Client: What is the target, and where does the binder sit?

Consultant: It is subunit IIB of a PTS fructose transporter from the Terrabacteria group. The site is a mostly helical surface mixing hydrophobic and charged side chains.

Client: Here is the target: MKKIVAICACPMGIAHTYMAADAIEEAANELGYQVKVETQGASGIEDKLSPKDIKEADLIMIASAVKISQSNRLEGYEDKIVKVELKQAINNSLNIIKEHI

And the starting 92-residue minibinder: GPSHESYKFDPALALKLAEEIAKAYENGVKDLKKFKNLFVRFFRAIGAYRTARFFKNLPLENVVAAAEEFFDYKPDLSPKEVLRLIVEIFIK

The predicted pose of the binder on its target:
């Protein structure tokens, strides 16, 4: 089974951050993939990706308006990373995942 | 038939809540607590649980601004049209 991980981030914790995370999860579930989505917002980091989550991922989606916190966790995995805008993740996660996995 | 992997989808409730949200907004929000709870219930009905939690945790004084930010997702659409589009994105 393929696995998707994602990080959605905005420094102000706006609704779009959480909408993007929910849309990525819904798209992954529609495709029958494992999924874990970390958010970085006003209440801090939630559902934080472990080193194991990152290592096992077939796709790493970064949906952010800002530089994500603790980005060094992703060093060595650049070939799996797809960066998108938050609104693209809301609108188009299903197609983005299909194109890259 | 039974399904173990179905998400909690309630499209009839979601569309009803979308209508209630749009009416409440267009009539000038008169009850901030009720308006906030409509958003929470709307996002729960489509399985957008992180977004529902975001609205649940908003201070009441911030609810209208958050709704306006949400509606600005597609500024050429009415609030009702934005809410219906979000239902279509999350419910298949």
């Amino acid at each position: 089974m393929k696995k998707i991980v994602a990080i959605c981030a905005c420094p102000m914790g706006i609704a779009h951050t959480y909408m993007a995370a929910d849309a990525i999860e819904e798209a992954a579930n529609e495709l029958g993939y494992q999924v874990k989505v970390e958010t970085q917002g006003a209440s801090g980091i939630e559902d934080k990706l472990s080193p194991k989550d990152i290592k096992e991922a077939d796709l790493i989606m970064i949906a952010s308006a800002v530089k994500i916190s603790q980005s060094n966790r992703l060093e060595g995995y650049e070939d799996k990373i797809v960066k998108v805008e938050l609104k693209q993740a809301i609108n188009n996660s299903l197609n983005i995942i299909k194109e890259h996995i | 038939g039974p399904s173990h992997e179905s998400y909690k989808f309630d499209p009839a409730l979601a569309l009803k809540l979308a209508e209630e949200i749009a009416k409440a907004y267009e009539n000038g929000v008169k009850d901030l607590k009720k308006f906030k709870n409509l958003f929470v219930r709307f996002f729960r009905a489509i399985g957008a649980y992180r977004t529902a939690r975001f609205f649940k945790n908003l201070p009441l004084e911030n609810v209208v601004a958050a709704a306006e930010e949400f509606f600005d997702y597609k500024p050429d659409l009415s609030p009702k049209e934005v809410l219906r589009l979000i239902v279509e994105i999350f419910i298949k």

Consultant: All structures and outcomes here are computed, so verdicts on binding describe predicted interface quality, untested by experiment. Each round edits the incumbent, the best design so far. Edited residues are the binder's, and the residues they touch are the target's.

Client: The first round changes Ile86 to Trp and Phe90 to Val. Ile86 rests on Met19, Phe90 on Asp22 and Ala23. Does this outperform the start?

Consultant: No, it is predicted to underperform badly, with no reliable placement on the target. Crowding at 86 or lost packing at 90 could be responsible.

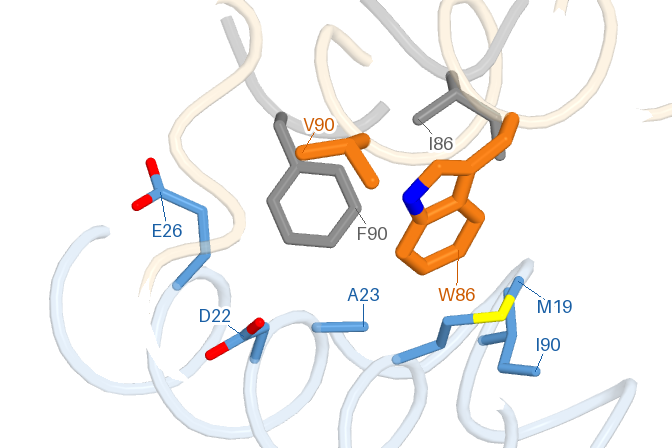
Ile86 to Trp and Phe90 to Val, old side chains gray and new orange, with target Met19, Asp22 and Ala23 in blue. Throughout, dashed lines are the polar contacts of just the one model drawn; some don't hold up in repeat predictions, and the text doesn't count them.

Client: How does binding shift with Thr51 to Asn and Phe55 to Leu? Thr51 hydrogen-bonds to Asp22 and the backbone of Tyr18 and Met19; Phe55 touches Ala15.

Consultant: Predicted binding shifts sharply downward. No dependable complex emerges, perhaps because asparagine cannot reproduce threonine's bonds, though either edit could contribute.

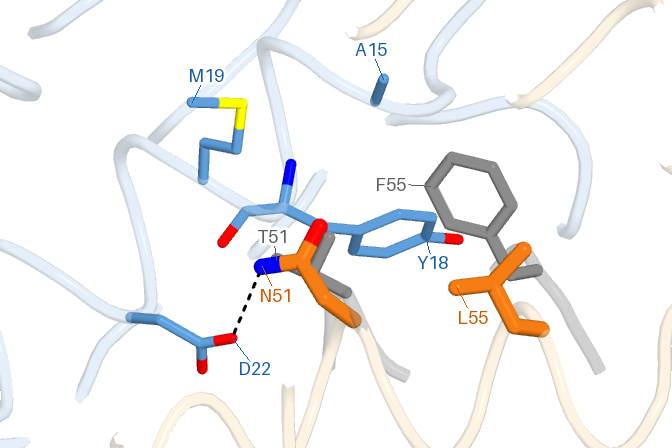
Thr51 to Asn and Phe55 to Leu, with target Ala15, Tyr18, Met19 and Asp22.

Client: Are Arg50 to Trp and Glu69 to Arg beneficial? Arg50 forms salt bridges with Asp22, Glu25 and Asp47; Glu69 touches Ile14.

Consultant: No, they are modelled as very detrimental. Trp50 packs broadly and Arg69 reaches Met12, but the salt bridges vanish. This acidic patch probably prefers a positive partner.

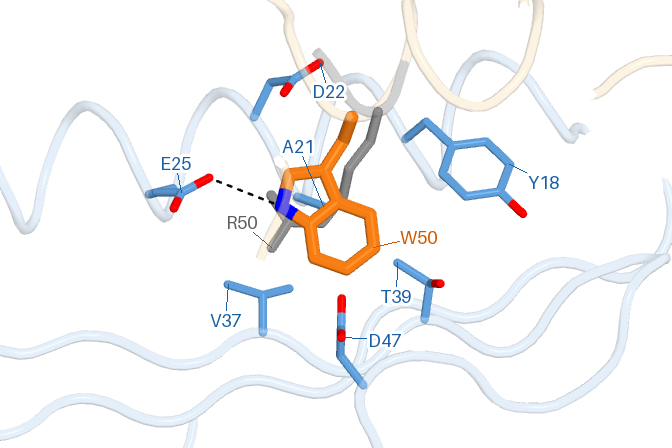
Arg50 to Trp, with target Asp22, Glu25 and Asp47.

Client: Does Thr51 to Ala alone, at the contact with Tyr18, Met19 and Asp22, beat the incumbent?

Consultant: No, it falls far behind in the predictions and has no trustworthy pose. Alanine lacks the hydroxyl, suggesting that threonine's side-chain hydrogen bonds anchor the binder.

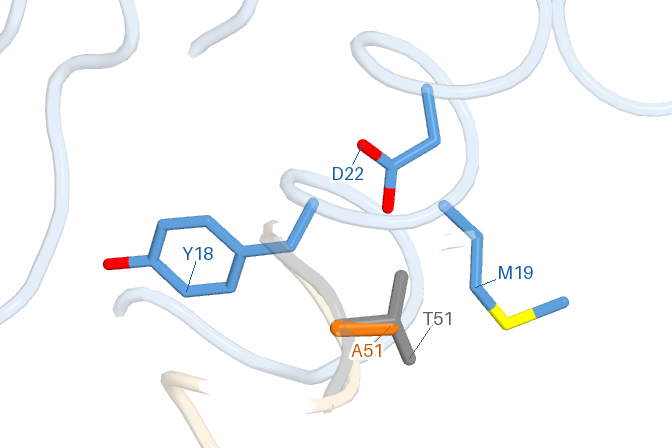
Thr51 to Ala, with target Tyr18, Met19 and Asp22.

Client: What happens with Tyr49 to His and Phe54 to Ile? Tyr49 grazes Asp22, while Phe54 covers Ile14, Ala15 and Tyr18.

Consultant: Computed binding goes down. His49 stays marginal and Ile54 keeps only Tyr18, so reduced hydrophobic coverage is the likelier cause.

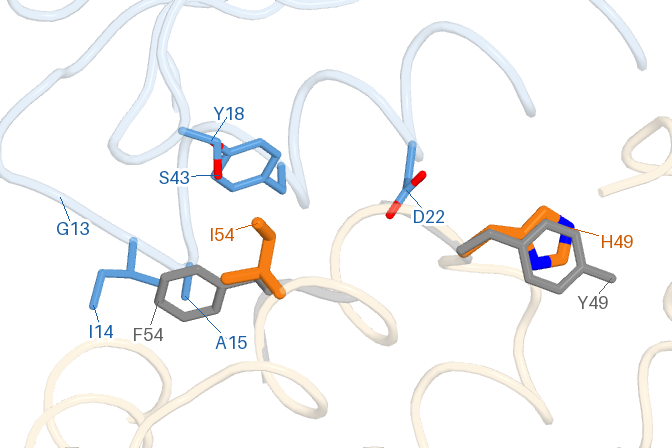
Tyr49 to His and Phe54 to Ile, with target Ile14, Ala15, Tyr18 and Asp22.

Client: Does Phe90 to Trp, over Asp22 and Ala23, help engagement?

Consultant: No, it is predicted to hurt. Trp90 keeps both neighbours and adds Met19 and target Ile90, so the contacts don't explain the decline.

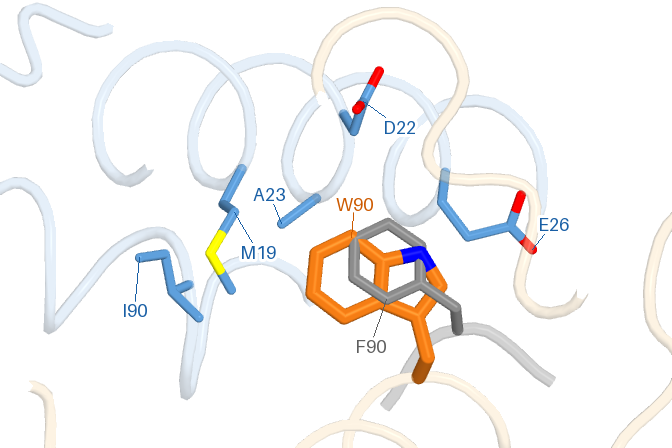
Phe90 to Trp, with target Met19, Asp22, Ala23 and Ile90.

Client: Does Thr51 to Ala with Lys92 to Gln outperform the incumbent? Thr51 bonds to Tyr18, Met19 and Asp22; Lys92 hardly reaches Glu30.

Consultant: No, it is expected to do far worse, and no convincing pose forms. The alanine edit behaves that way alone, so it probably accounts for this.

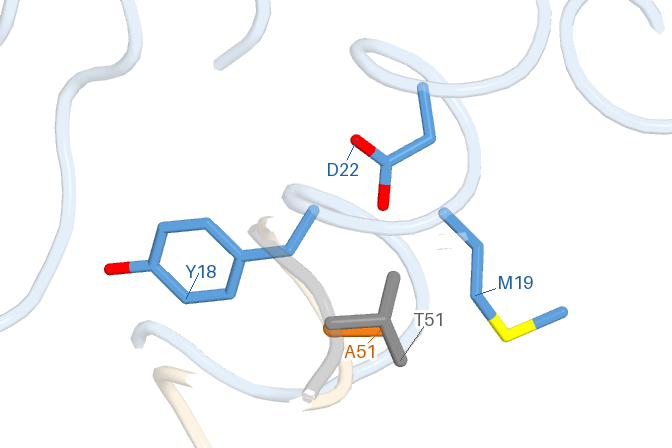
Thr51 to Ala beside target Tyr18, Met19 and Asp22.

Client: How does binding move with Phe90 to Met, replacing the ring on Asp22 and Ala23?

Consultant: Predicted binding moves upward, making this the incumbent. Met90 keeps those contacts and adds Met19 and Glu26, while binder Phe43 and Ala48 also meet Met19. A flexible chain may fit this helix better than either aromatic ring.

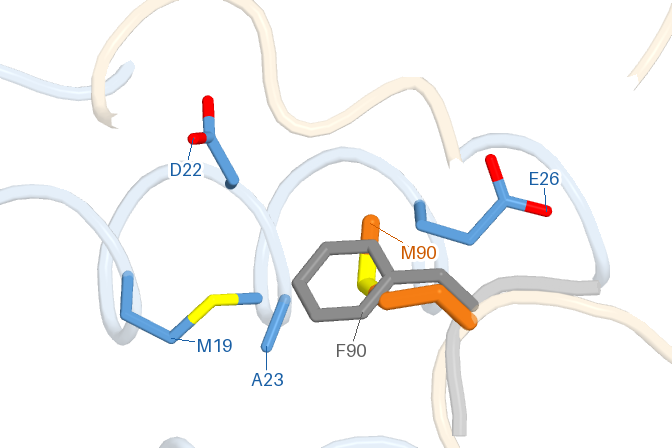
Phe90 to Met, with target Met19, Asp22, Ala23 and Glu26.

Client: Is there a benefit from Arg50 to Ser with Phe54 to Tyr? Arg50 now pairs with Asp22 and Glu25; Phe54 lies on Ile14, Ala15 and Tyr18.

Consultant: No, the computed effect is severely detrimental, leaving the placement uncertain. Serine cannot make salt bridges, and tyrosine's hydroxyl may suit the hydrophobic patch poorly.

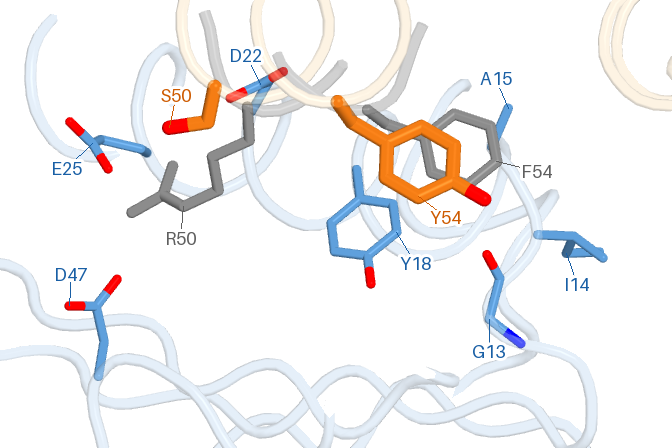
Arg50 to Ser and Phe54 to Tyr, overlaid on the earlier pose, with target Ile14, Tyr18, Asp22 and Glu25.

Client: Do Phe54 to Glu and Glu69 to Ser beat the incumbent? Both original residues touch Ile14, and Glu69's backbone bonds to His16.

Consultant: No, they are predicted to trail far behind, without a credible complex. A charge against Ile14, Ala15 and Tyr18 is plausibly costly, though the edits aren't separated.

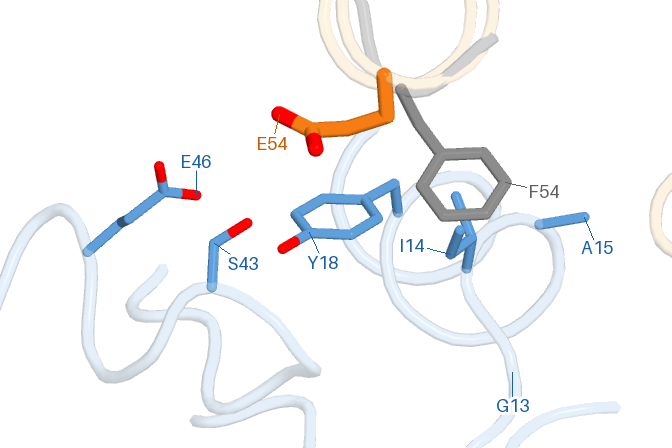
Phe54 to Glu, with target Ile14, Ala15 and Tyr18.

Client: How does binding respond to Thr51 to Ile and Ile89 to Trp? Thr51 bonds to Tyr18, Met19 and Asp22; Ile89 touches target Ile90.

Consultant: Modelled binding drops steeply, and the pose is unresolved. Like alanine, isoleucine lacks the hydroxyl; the bulky tryptophan may also interfere.

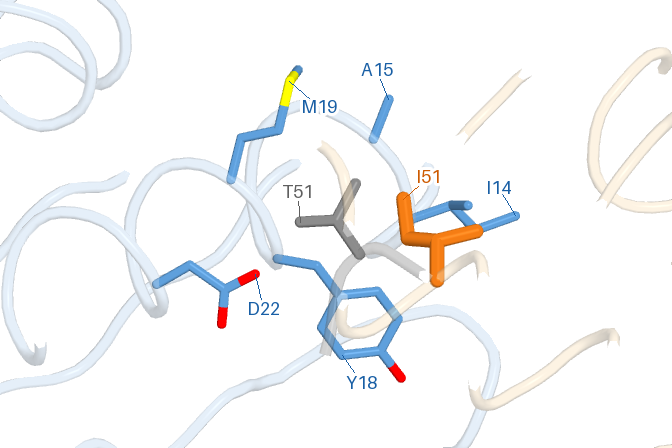
Thr51 to Ile, with target Tyr18, Met19 and Asp22.

Client: Can Phe43 to Leu with Arg50 to Glu count as beneficial? Phe43 contacts Met19; Arg50 pairs with Asp22 and Glu25.

Consultant: No, the pair is predicted to be highly detrimental, with no reliable docking. Glutamate probably repels the acids that arginine attracts.

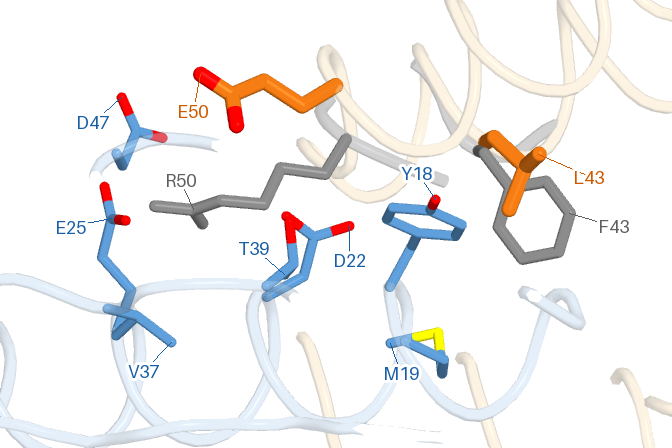
Phe43 to Leu and Arg50 to Glu, overlaid on the earlier pose, with target Met19, Asp22 and Glu25.

Client: Ala48 sits in a loop against Met19 and Asp22. Does Ala48 to Leu outperform the incumbent?

Consultant: No, its computed performance is far lower. Leu48 keeps only Asp22, and binder Phe43 also loses Met19. This spot seems to need a small residue.

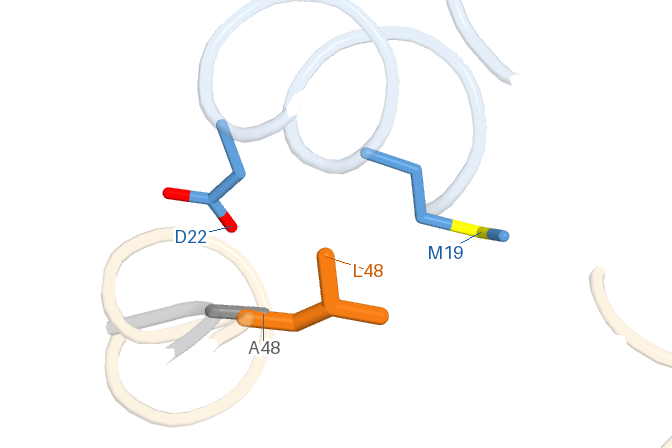
Ala48 to Leu, with target Met19 and Asp22.

Client: Which way does binding go with Phe43 to Met, beside Met19, and Arg50 to Met, beside Asp22 and Glu25?

Consultant: Far downward, by prediction, with no well-defined pose. Methionine is long but uncharged, which again points to charge at 50, although Phe43's loss may contribute.

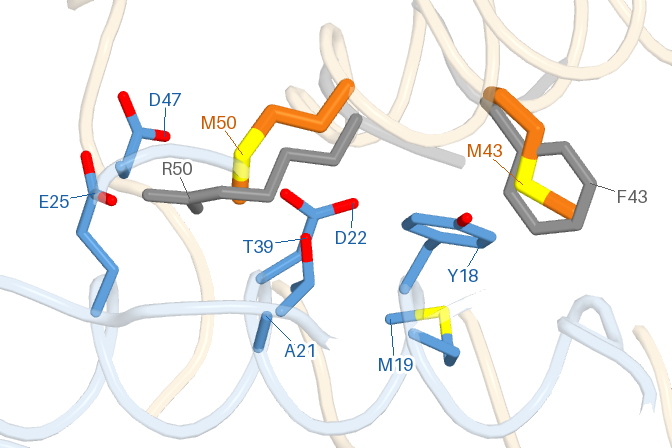
Phe43 to Met and Arg50 to Met, overlaid on the earlier pose, with target Met19, Asp22 and Glu25.

Client: Are Tyr73 to Leu and Lys92 to Gln helpful? Tyr73 contacts His16, Lys87 and target Ile90 and hydrogen-bonds to Asn91; Lys92 now rests on Glu30.

Consultant: Yes, they are predicted to help, and both join the incumbent. Leu73 lies against Lys87, Ile90 and Asn91 without the hydrogen bond, Gln92 meets Leu94, and binder Asp72 gains a salt bridge to Lys87. The smaller leucine may let this edge settle, but neither edit can take sole credit.

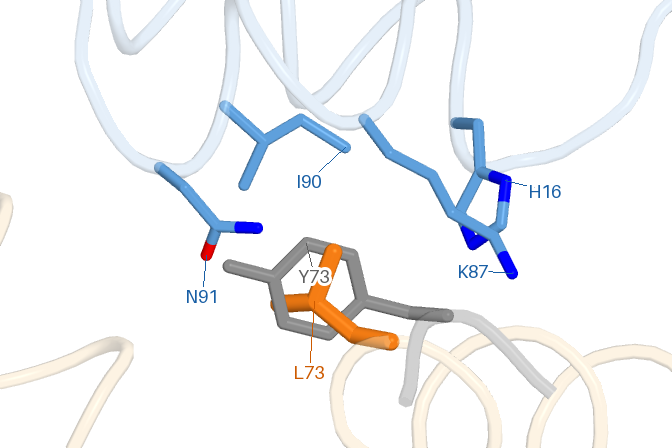
Tyr73 to Leu, with target His16, Lys87, Ile90 and Asn91.

Client: Do Glu69 to Val and Phe70 to Asn improve on that? Glu69 contacts Ile14, Ala15 and His16; Phe70 covers Ala15 and Met19.

Consultant: No, they are modelled as much worse. The pose shifts, Val69 only brushes His16, and Asn70 hydrogen-bonds to His16 and Ala15's backbone. A polar amide may be unwelcome beside Met19.

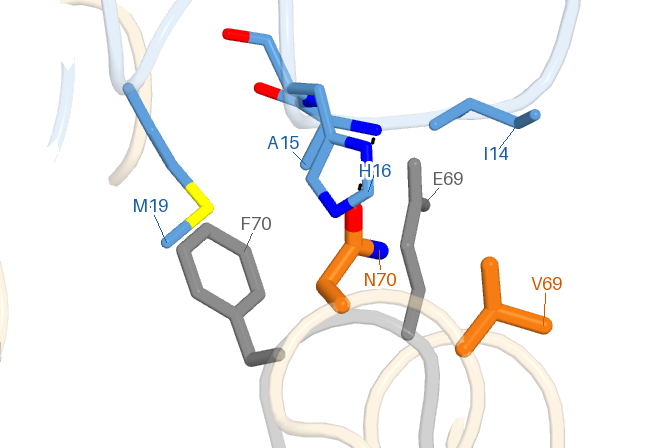
Glu69 to Val and Phe70 to Asn, with target Ile14, Ala15, His16 and Met19.

Client: From those same contacts, how does binding shift with Glu69 to Val and Phe70 to Ile?

Consultant: Predicted binding declines, though less drastically. Val69 contacts His16, and Ile70 retains Ala15 and Met19. Staying hydrophobic at 70 may soften the loss, while removing the acid at 69 may cost something.

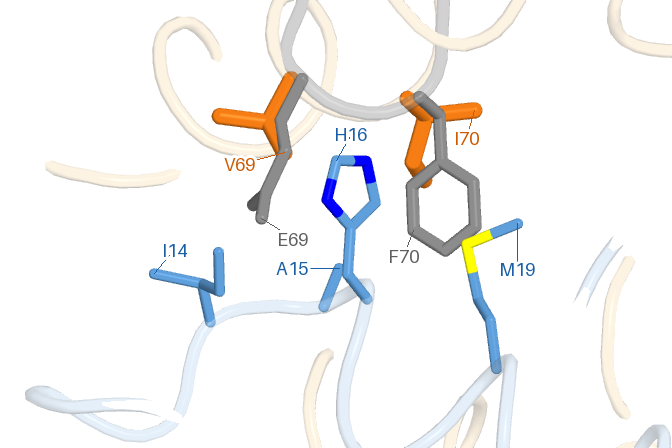
Glu69 to Val and Phe70 to Ile, with target Ile14, Ala15, His16 and Met19.

Client: Is Asp72 to Tyr with Met90 to Ser beneficial? Asp72 pairs with Lys87; Met90 spans Met19, Asp22 and Glu26.

Consultant: No, it is expected to be very detrimental, and no dependable pose remains. Giving up a salt bridge and methionine's packing together is the likely reason.

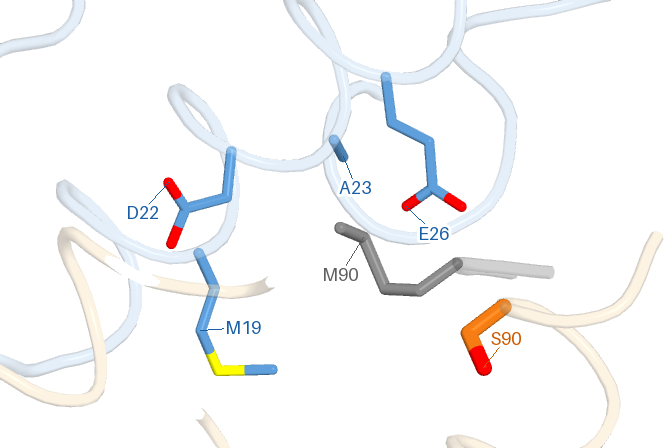
Met90 to Ser, with target Met19, Asp22 and Glu26.

Client: Do Glu69 to Asp and Phe70 to Val outperform the incumbent? Glu69 meets Ile14, Ala15 and His16; Phe70 meets Ala15 and Met19.

Consultant: Yes, they are predicted to outperform it, and both carry forward. Asp69 keeps just the backbone bond to His16, and Val70 just Met19. These sparser contacts don't explain the gain; perhaps shorter side chains fit more easily while preserving charge and hydrophobicity.

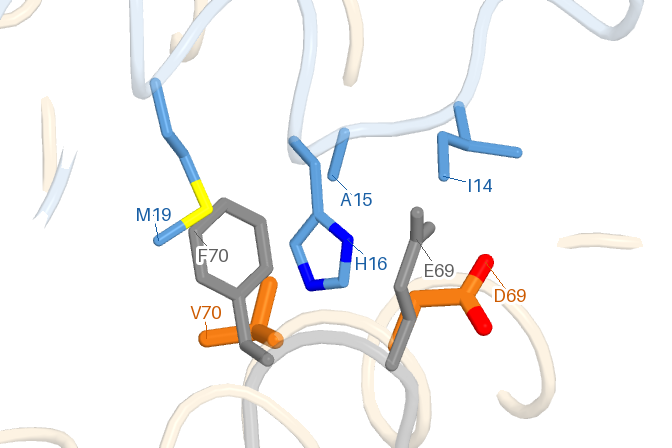
Glu69 to Asp and Phe70 to Val, with target Ile14, Ala15, His16 and Met19.

Client: Which design is best overall?

Consultant: The one carrying Asp69, Val70, Leu73, Met90 and Gln92. Its interface is confidently predicted and ranks far above the start's: GPSHESYKFDPALALKLAEEIAKAYENGVKDLKKFKNLFVRFFRAIGAYRTARFFKNLPLENVVAAAEDVFDLKPDLSPKEVLRLIVEIMIQ

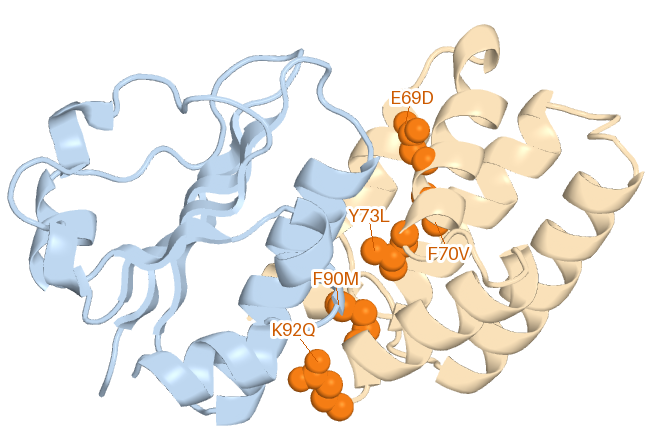
The final complex, target pale blue and binder pale orange, with side chains that differ from the start as orange spheres.

Client: So what does this target want from a binder?

Consultant: The predictions favor a core of three binder residues: positive Arg50 against target Asp22, Glu25 and Asp47; Thr51, whose small hydroxyl-bearing side chain suits bonding around Tyr18, Met19 and Asp22; and aromatic Phe54 over Ile14, Ala15 and Tyr18.

Around that core they favor a small Ala48, hydrophobic Val70 and Ile86 on target Met19, and flexible Met90 along Asp22 and Glu26. At the edges, binder Asp69 meets His16, Asp72 pairs with Lys87, and Leu73 and Gln92 lie along the helix bearing target Ile90 and Leu94. Many of these preferences rest on paired edits, so they are less certain than those at 48, 51 and 90.

They disfavor losing the charge at 50, replacing Thr51 or Phe54, adding bulk at 48 or 90, and putting polar residues at 70 or 90. Extra contacts alone don't ensure better predicted binding.